The starting design was a 114-residue nanobody (VHH) modelled against a VRR-NUC domain-containing protein from Leptotrichiaceae. All structures and outcomes described here came from computational prediction rather than measurement and may not reflect real binding.

Target sequence: MNEKSLENKIKKHLKDNKHYYIKTHGSVFGKAGVPDLVACIDGKFIGIELKNPNGKGKISKLQIYNLDAILQSGGCTLLTDNYGDYIDFYNEITKKN

Starting nanobody sequence: QVQLVESGGGLVQAEGSLRLSCLVSGDIFRFAKLGWYRQAPGKQREFVARINSIGVERYADSVRGRFTISKDNSKKTLYLQMGSLQPEDTAVYYCRLRFPGDYWGQGTQVTVSS

Predicted structure:
Amino acid sequence: MNEKSLENKIKKHLKDNKHYYIKTHGSVFGKAGVPDLVACIDGKFIGIELKNPNGKGKISKLQIYNLDAILQSGGCTLLTDNYGDYIDFYNEITKKN
Amino acid sequence: QVQLVESGGGLVQAEGSLRLSCLVSGDIFRFAKLGWYRQAPGKQREFVARINSIGVERYADSVRGRFTISKDNSKKTLYLQMGSLQPEDTAVYYCRLRFPGDYWGQGTQVTVSS
């Protein structure tokens, strides 16, 4: 499984659960290193950075910066190379109290 | 460039407790998948516990209910609280950052005497 296949599984899960999302393509109006997927789940701003499951997964300082900026703004973030992590994350952020 | 330094090992009697710490350098700690592994003399290194970036914990069956993994993002420190220790828990314990990248600490010795 490659990064695109992982992304497609996550996008299908988001779509099946009727969550709005945007696939980014590296930069948005001069903002580079944005997460691969940005979503709204239960009113929360979600950033998901995906890494190739078959490789060692590199993360750039700019990608780290964007994930941290989302967290500092009160959003939720995930950096992952597998679908199981996404499901754990999804279950945690949608957990009722 | 990521370095992991374990501490808190030592000699303890059976049924005792220890808390291991692992200090992780670098800016990836908050987003990382982290874990503890151990290796007894003459045995293969084995999984003990792991925690992902959002705090979901997993444990080996042999330690479930006795050990607790946790972390403190502000201190960039991973913990293993070990309770009800038995002689078979004697091993070198290793901290691991498995993702992003793959990094190991040098290990800390835990010896449980009867």
């Amino acid at each position: 499984m490659n990064e695109k296949s992982l992304e497609n599984k996550i996008k299908k899960h988001l779509k099946d659960n009727k969550h709005y999302y945007i696939k980014t393509h590296g930069s948005v109006f001069g903002k580079a290193g944005v997460p691969d997927l940005v979503a709204c789940i239960d009113g929360k701003f979600i950033g998901i950075e995906l890494k190739n499951p078959n490789g060692k997964g590199k993360i750039s300082k700019l990608q780290i910066y964007n994930l941290d900026a989302i967290l500092q703004s009160g959003g939720c973030t995930l950096l992952t190379d597998n679908y199981g992590d996404y499901i754990d994350f999804y279950n945690e952020i949608t957990k009722k109290n | 460039q990521v370095q992991l330094v374990e501490s808190g090992g030592g000699l303890v009697q059976a049924e005792g407790s220890l808390r291991l710490s692992c200090l992780v350098s670098g800016d990836i700690f908050r987003f990382a998948k982290l874990g503890w592994y151990r290796q007894a003399p003459g045995k293969q290194r084995e999984f003990v516990a792991r925690i992902n970036s959002i705090g979901v914990e997993r444990y080996a069956d042999s330690v479930r209910g006795r050990f607790t993994i946790s972390k403190d993002n502000s201190k960039k420190t991973l913990y293993l609280q070990m309770g009800s220790l038995q002689p078979e828990d004697t091993a070198v314990y290793y901290c691991r950052l498995r993702f992003p990248g793959d990094y190991w600490g040098q290990g800390t010795q835990v010896t449980v005497s009867s």

Residues were numbered sequentially along each chain, without an antibody numbering scheme, and all substitutions were made in the binder. At the outset, CDR1 lay along a target helix and its neighbouring residues. Binder Asp27 rested on target Ile64, Ile28 on Ile59 and Ile64, Arg30 on Leu71, and Phe31 on Leu67, Asp68, Leu71 and Leu79. Binder Lys33 formed salt bridges with target Asp81 and Asp85. In CDR2, Ile54 met target Phe89 and Glu92, and Val56 met Asp88. In CDR3, Phe99 covered a strand and loop patch of the target, with Pro100 beside it on target Ile59 and Leu79.

Step 1 introduced R30K+F99M. Binder Arg30 had lain against target Leu71, and Phe99 against target Lys51, Leu79, Thr80 and Asp81. The R30K+F99M form was predicted to grip the target more tightly and became the running best. Lys30 kept the Leu71 contact and added a salt bridge with target Asp68, while Met99 touched the same residues as the phenylalanine. Binder Lys33 lost its bridge to Asp81. The new charge pair or the flexibility of methionine may have helped, but their contributions could not be separated.

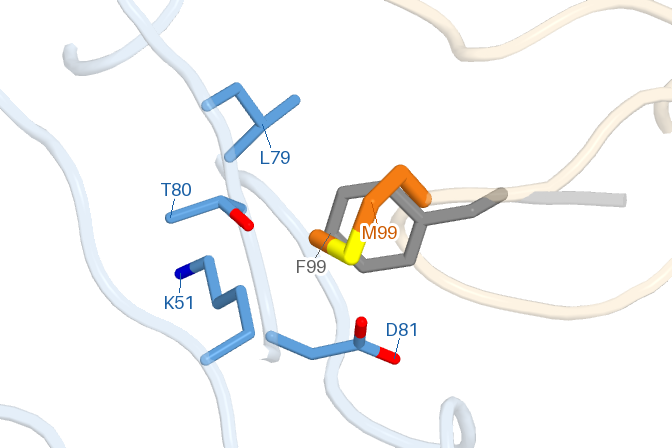
F99M with target Lys51, Leu79, Thr80 and Asp81, showing the old side chain in gray, the new one in orange and the target residues in blue. Throughout, dashed lines are the polar contacts of just the one model drawn; the discussion ignores those that don't recur across predictions.

Step 2 combined K33T+I54L. Binder Lys33 had paired with target Asp85, and Ile54 had rested on target Phe89 and Glu92. The predicted consequence was greatly weakened binding, and the pair was discarded. Thr33 only grazed Asp85, whereas Leu54 retained the partners of the isoleucine. The missing salt bridge was a plausible cause, although the different branching of leucine could also have mattered.

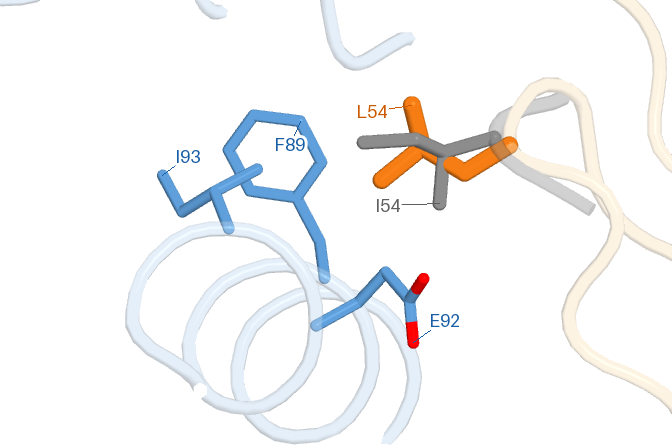
I54L with target Phe89, Glu92 and Ile93.

Step 3 made R98P in CDR3, where the arginine had formed a salt bridge with target Asp81 in the running best. With R98P included, the binder was expected to outbind the running best, and the substitution was carried forward. Pro98 had no steady contact with the target, and binder Pro100 lost its contact with target Leu79, so the contacts did not explain the gain. Proline restricts backbone rotation and may have held the loop in a favorable shape.

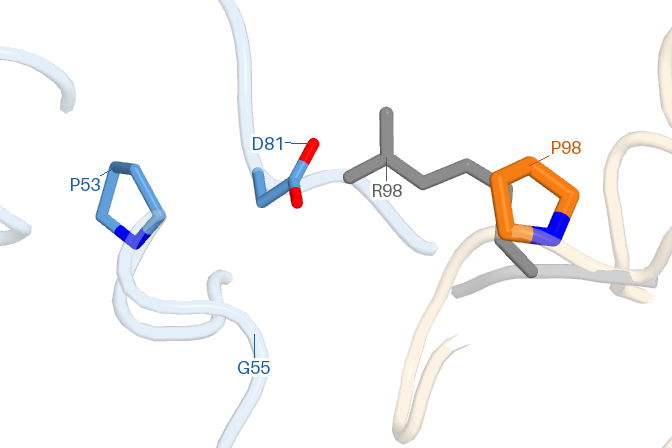
R98P with target Pro53, Gly55 and Asp81.

Step 4 tested F31L in CDR1, where the aromatic ring had lain on target Leu67 and Asp68. With F31L applied, predicted binding was reduced, and Phe31 was retained. Leu31 touched target Ile64 and Leu67 but no longer Asp68, while binder Ser53 gained a hydrogen bond to the backbone of target Thr77. The smaller aliphatic side chain probably covered this helix face less well than a broad, flat ring.

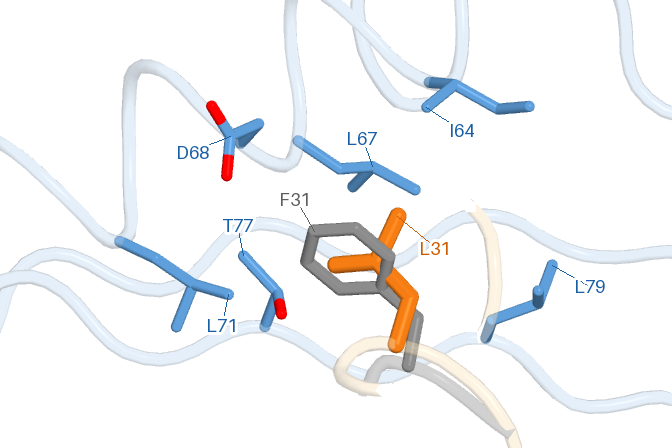
F31L with target Ile64, Leu67, Asp68, Leu71, Thr77 and Leu79.

Step 5 introduced K33G, removing a side chain that had both leaned on target Asp85 and formed a salt bridge with it. In the presence of K33G, modelled binding appeared diminished, and the lysine was kept. Gly33 made no lasting target contact, and binder Lys30 lost its contact with target Leu71. Together with step 2, this suggested that a long, positive side chain suited this acidic spot, although glycine may also have loosened CDR1.

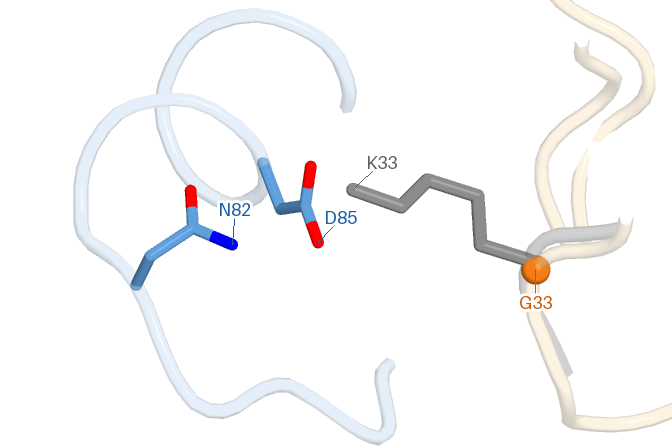
K33G with target Asn82 and Asp85.

Step 6 made S53N in CDR2, where the serine had only brushed target Thr77. The S53N form was computed to hold the target more tightly and became the running best, which now carried R30K+S53N+R98P+F99M. Asn53 formed a hydrogen bond with the backbone of Thr77. Its longer side chain, ending in an amide, probably reached the polar backbone of this target strand more readily than the serine hydroxyl had.

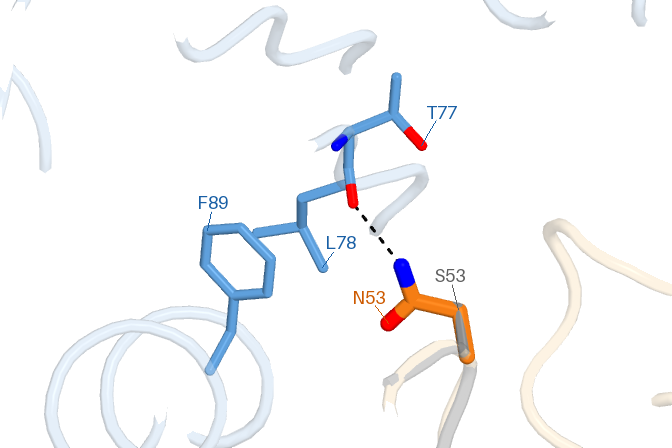
S53N with target Thr77, Leu78 and Phe89.

Step 7 tested M99P. The methionine had spanned target Lys51, Leu79, Thr80 and Asp81. The expected consequence was severely weakened binding, and Met99 stayed. Pro99 made only marginal contact with Asp81, and neighbouring binder Pro100 traded target Ile59 for Lys51. The compact proline ring probably could not fill the patch and may also have bent the loop. Proline thus had opposite predicted effects at adjacent positions 98 and 99.

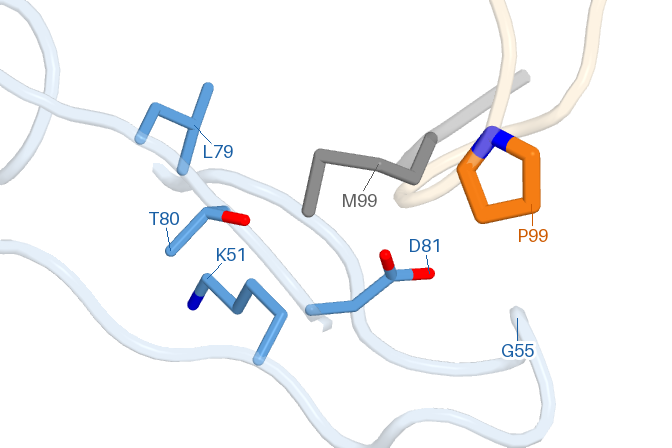
M99P with target Lys51, Gly55, Leu79, Thr80 and Asp81.

Step 8 introduced N52E in CDR2, where the asparagine had lightly touched target Asp88 and Phe89. With N52E included, the binder was predicted to underperform the running best, so the substitution was dropped. Glu52 brought its negative charge close to that of target Asp85. Repulsion from this acidic helix was the likely reason, indicating that even a residue with little direct contact could be sensitive to the charge around it.

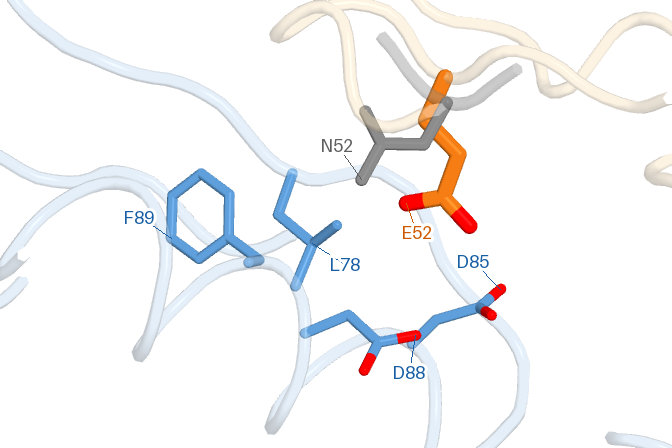
N52E with target Leu78, Asp85, Asp88 and Phe89.

Step 9 made N52D, replacing the same asparagine at the edge of target Asp88 and Phe89. With N52D applied, binding was presumably reduced according to the model, and Asn52 was again retained. Asp52 had no persistent target contact. Because aspartate is nearly the same size as asparagine, the two results at this position pointed more to negative charge than to bulk.

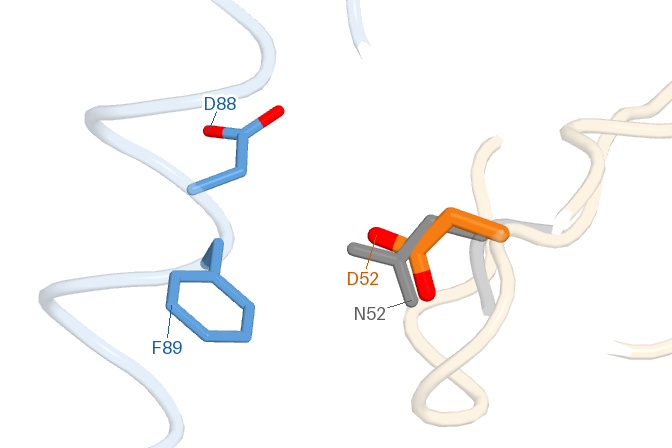
N52D with target Asp88 and Phe89.

Step 10 combined P100L+G101T in CDR3. Binder Pro100 had sat against target Lys58 and Ile59, and Gly101 had skimmed target Gly57. In the presence of the pair, computed binding appeared diminished, and neither substitution was kept. Leu100 contacted target Lys51, Gly57 and Ile59, and the backbone of Thr101 hydrogen-bonded to that of target Gly55. Binder Phe31 gained target Leu79, but Ile28 lost Ile59, and Met99 lost Lys51 and Asp81. The reshaped loop may have gained its new contacts at the expense of more valuable ones.

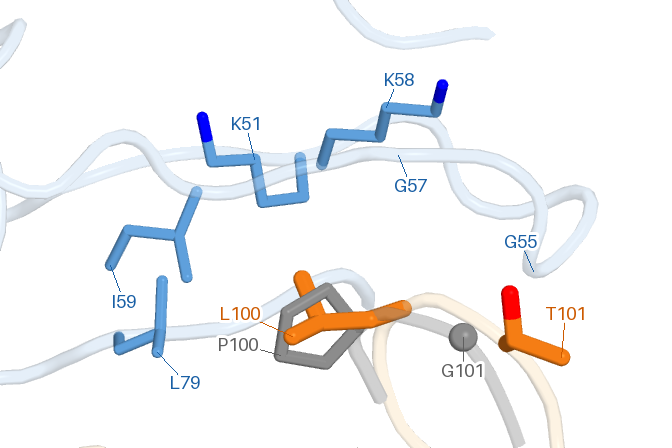
P100L+G101T with target Lys51, Gly55, Gly57, Lys58, Ile59 and Leu79.

Step 11 introduced F31Y+G101L. Binder Phe31 had covered target Leu67, Asp68 and Leu71, and Gly101 had been in faint contact with target Gly57. This form was predicted to grip the target far less tightly and was set aside. Tyr31 kept the ring's contacts, added target Ile64, and hydrogen-bonded to the side chain and backbone of Asp68. Leu101 only brushed target Gly55 and Gly57. These contacts did not account for the loss. Burying a hydroxyl or giving up the backbone freedom of glycine could have been costly, but neither substitution was tested alone.

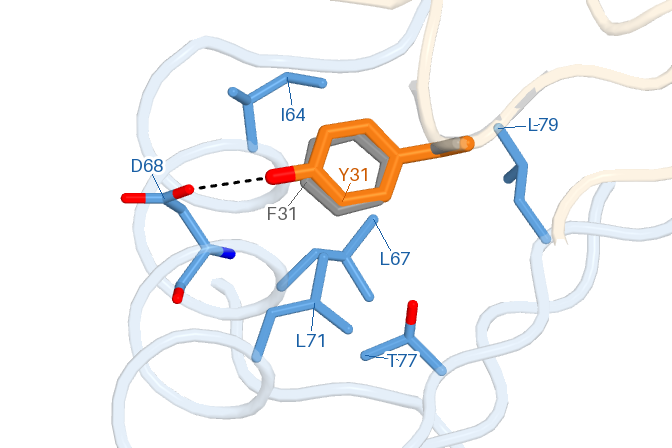
F31Y with target Ile64, Leu67, Asp68, Leu71, Thr77 and Leu79.

Step 12 paired K30R+M99G. Binder Lys30 had bridged to target Asp68 and touched Leu71, while Met99 had lain across target Lys51, Leu79, Thr80 and Asp81. The modelled consequence was much weaker binding, and the running best stood. Arg30 preserved the salt bridge but lost Leu71, and Gly99 scarcely reached Asp81. Binder Pro100 shifted from target Ile59 to Lys51 and Leu79, and Phe31 also gained Leu79. By analogy with step 7, the vacated patch at position 99 was the likelier cause, though an effect of K30R could not be excluded.

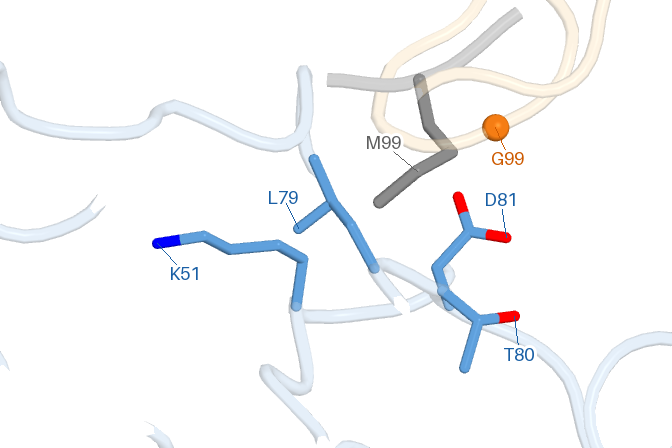
M99G with target Lys51, Leu79, Thr80 and Asp81.

Step 13 made R58S on the CDR2 side, where the arginine had formed a salt bridge with target Asp88. With R58S included, the binder was expected to track the running best closely, and the substitution was not adopted. Ser58 had no steady target contact. The bridge therefore seemed to contribute little, perhaps because water competed effectively for both charges.

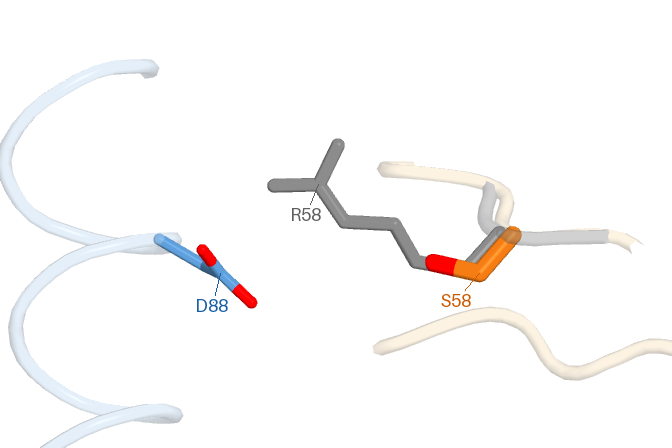
R58S with target Asp88.

Step 14 tested M99H, again replacing the methionine that had contacted target Lys51, Leu79, Thr80 and Asp81. With M99H applied, predicted binding was reduced, and methionine was retained. His99 still rested on Thr80 and Asp81 but lost Lys51 and Leu79. The polar imidazole probably suited the leucine and the aliphatic stem of the lysine less well than methionine or phenylalanine, both of which had covered the whole patch.

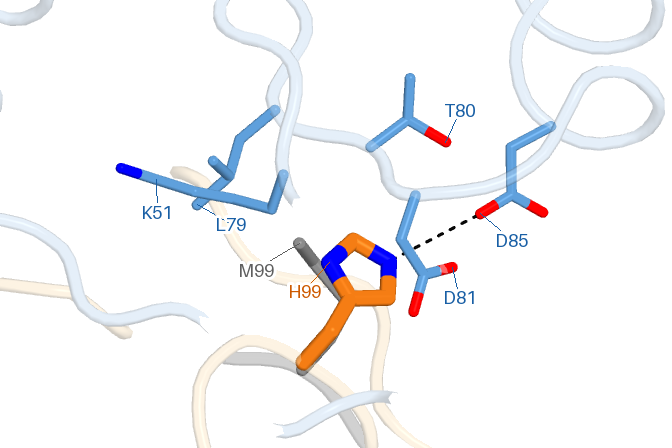
M99H with target Lys51, Leu79, Thr80, Asp81 and Asp85.

Step 15 combined N53L+I54L. Binder Asn53 had hydrogen-bonded to the backbone of target Thr77, and Ile54 had lain on target Phe89 and Glu92. In the presence of both, modelled binding appeared sharply diminished, and the pair was rejected. Leu53, whose side chain cannot form hydrogen bonds, only grazed target Thr77, Leu78 and Phe89, while Leu54 kept the existing contacts. The lost hydrogen bond probably contributed, but I54L had also been present in the large predicted loss of step 2 and remained suspect.

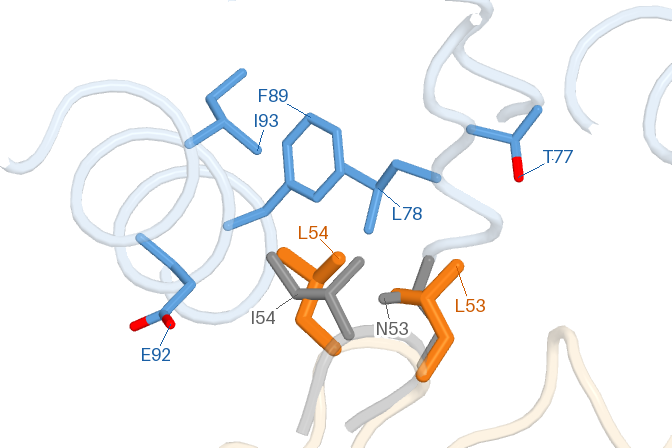
N53L+I54L with target Thr77, Leu78, Phe89, Glu92 and Ile93.

Step 16 introduced I54N, replacing the isoleucine that had rested on target Phe89 and Glu92. The I54N form was computed to grip the target much less tightly, and Ile54 was kept. Asn54 still met Phe89 but lost Glu92, while binder Val56 gained contact with target Asp88. A polar amide was probably a poor partner for the aromatic ring and the nonpolar stem of the glutamate.

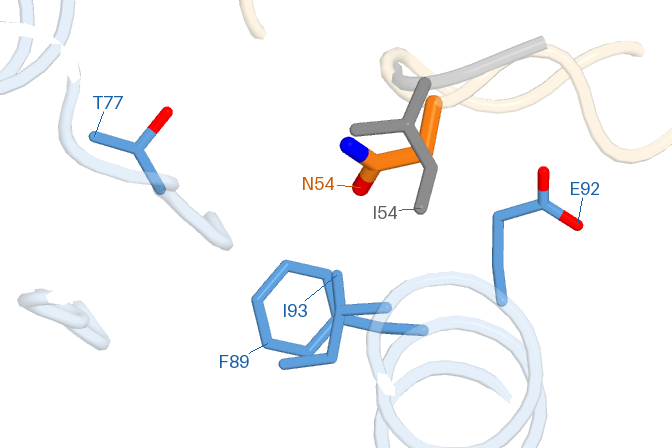
I54N with target Thr77, Phe89, Glu92 and Ile93.

The best design overall was that of step 6, carrying R30K+S53N+R98P+F99M. It was predicted to bind far better than the starting design, and its interface was modelled with confidence.

Final nanobody sequence: QVQLVESGGGLVQAEGSLRLSCLVSGDIFKFAKLGWYRQAPGKQREFVARINNIGVERYADSVRGRFTISKDNSKKTLYLQMGSLQPEDTAVYYCRLPMPGDYWGQGTQVTVSS

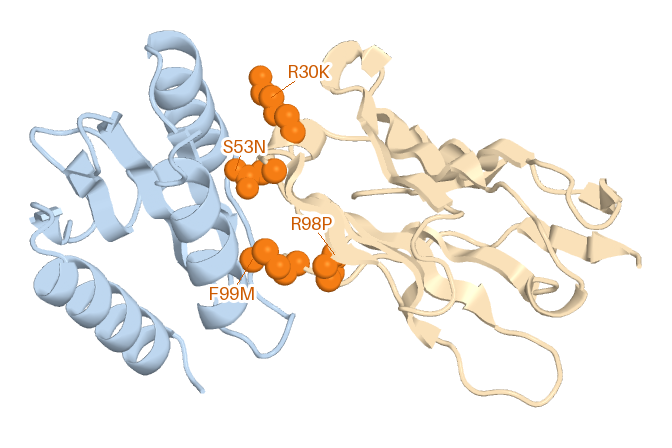
The whole final complex, with the target in pale blue, the binder in pale orange and the side chains that differ from the start as orange spheres.

Overall, the predictions favored a binder that covered the target's hydrophobic patches and met its acidic helices with well-placed positive charges. The nonpolar contacts came from phenylalanine at binder position 31 on target Leu67 and Leu71, isoleucine at 54 on Phe89, and a long hydrophobic side chain such as methionine at 99 across Lys51 and Leu79 to Asp81. Binder Ile28 and Pro100 completed the cover around target Ile59. The favored polar groups were lysine at 33 for target Asp85, asparagine at 53 for the Thr77 backbone and, with less direct support, lysine at 30 for Asp68. Proline was preferred at 98, possibly for loop shape, whereas the salt bridge from 58 appeared dispensable. The predictions disfavored acidic residues at 52, small or polar residues at 99, asparagine at 54, leucine at 31 and removal of the lysine at 33. Replacing Gly101 or placing leucine at 54 also fared poorly, although these were only tested alongside other substitutions.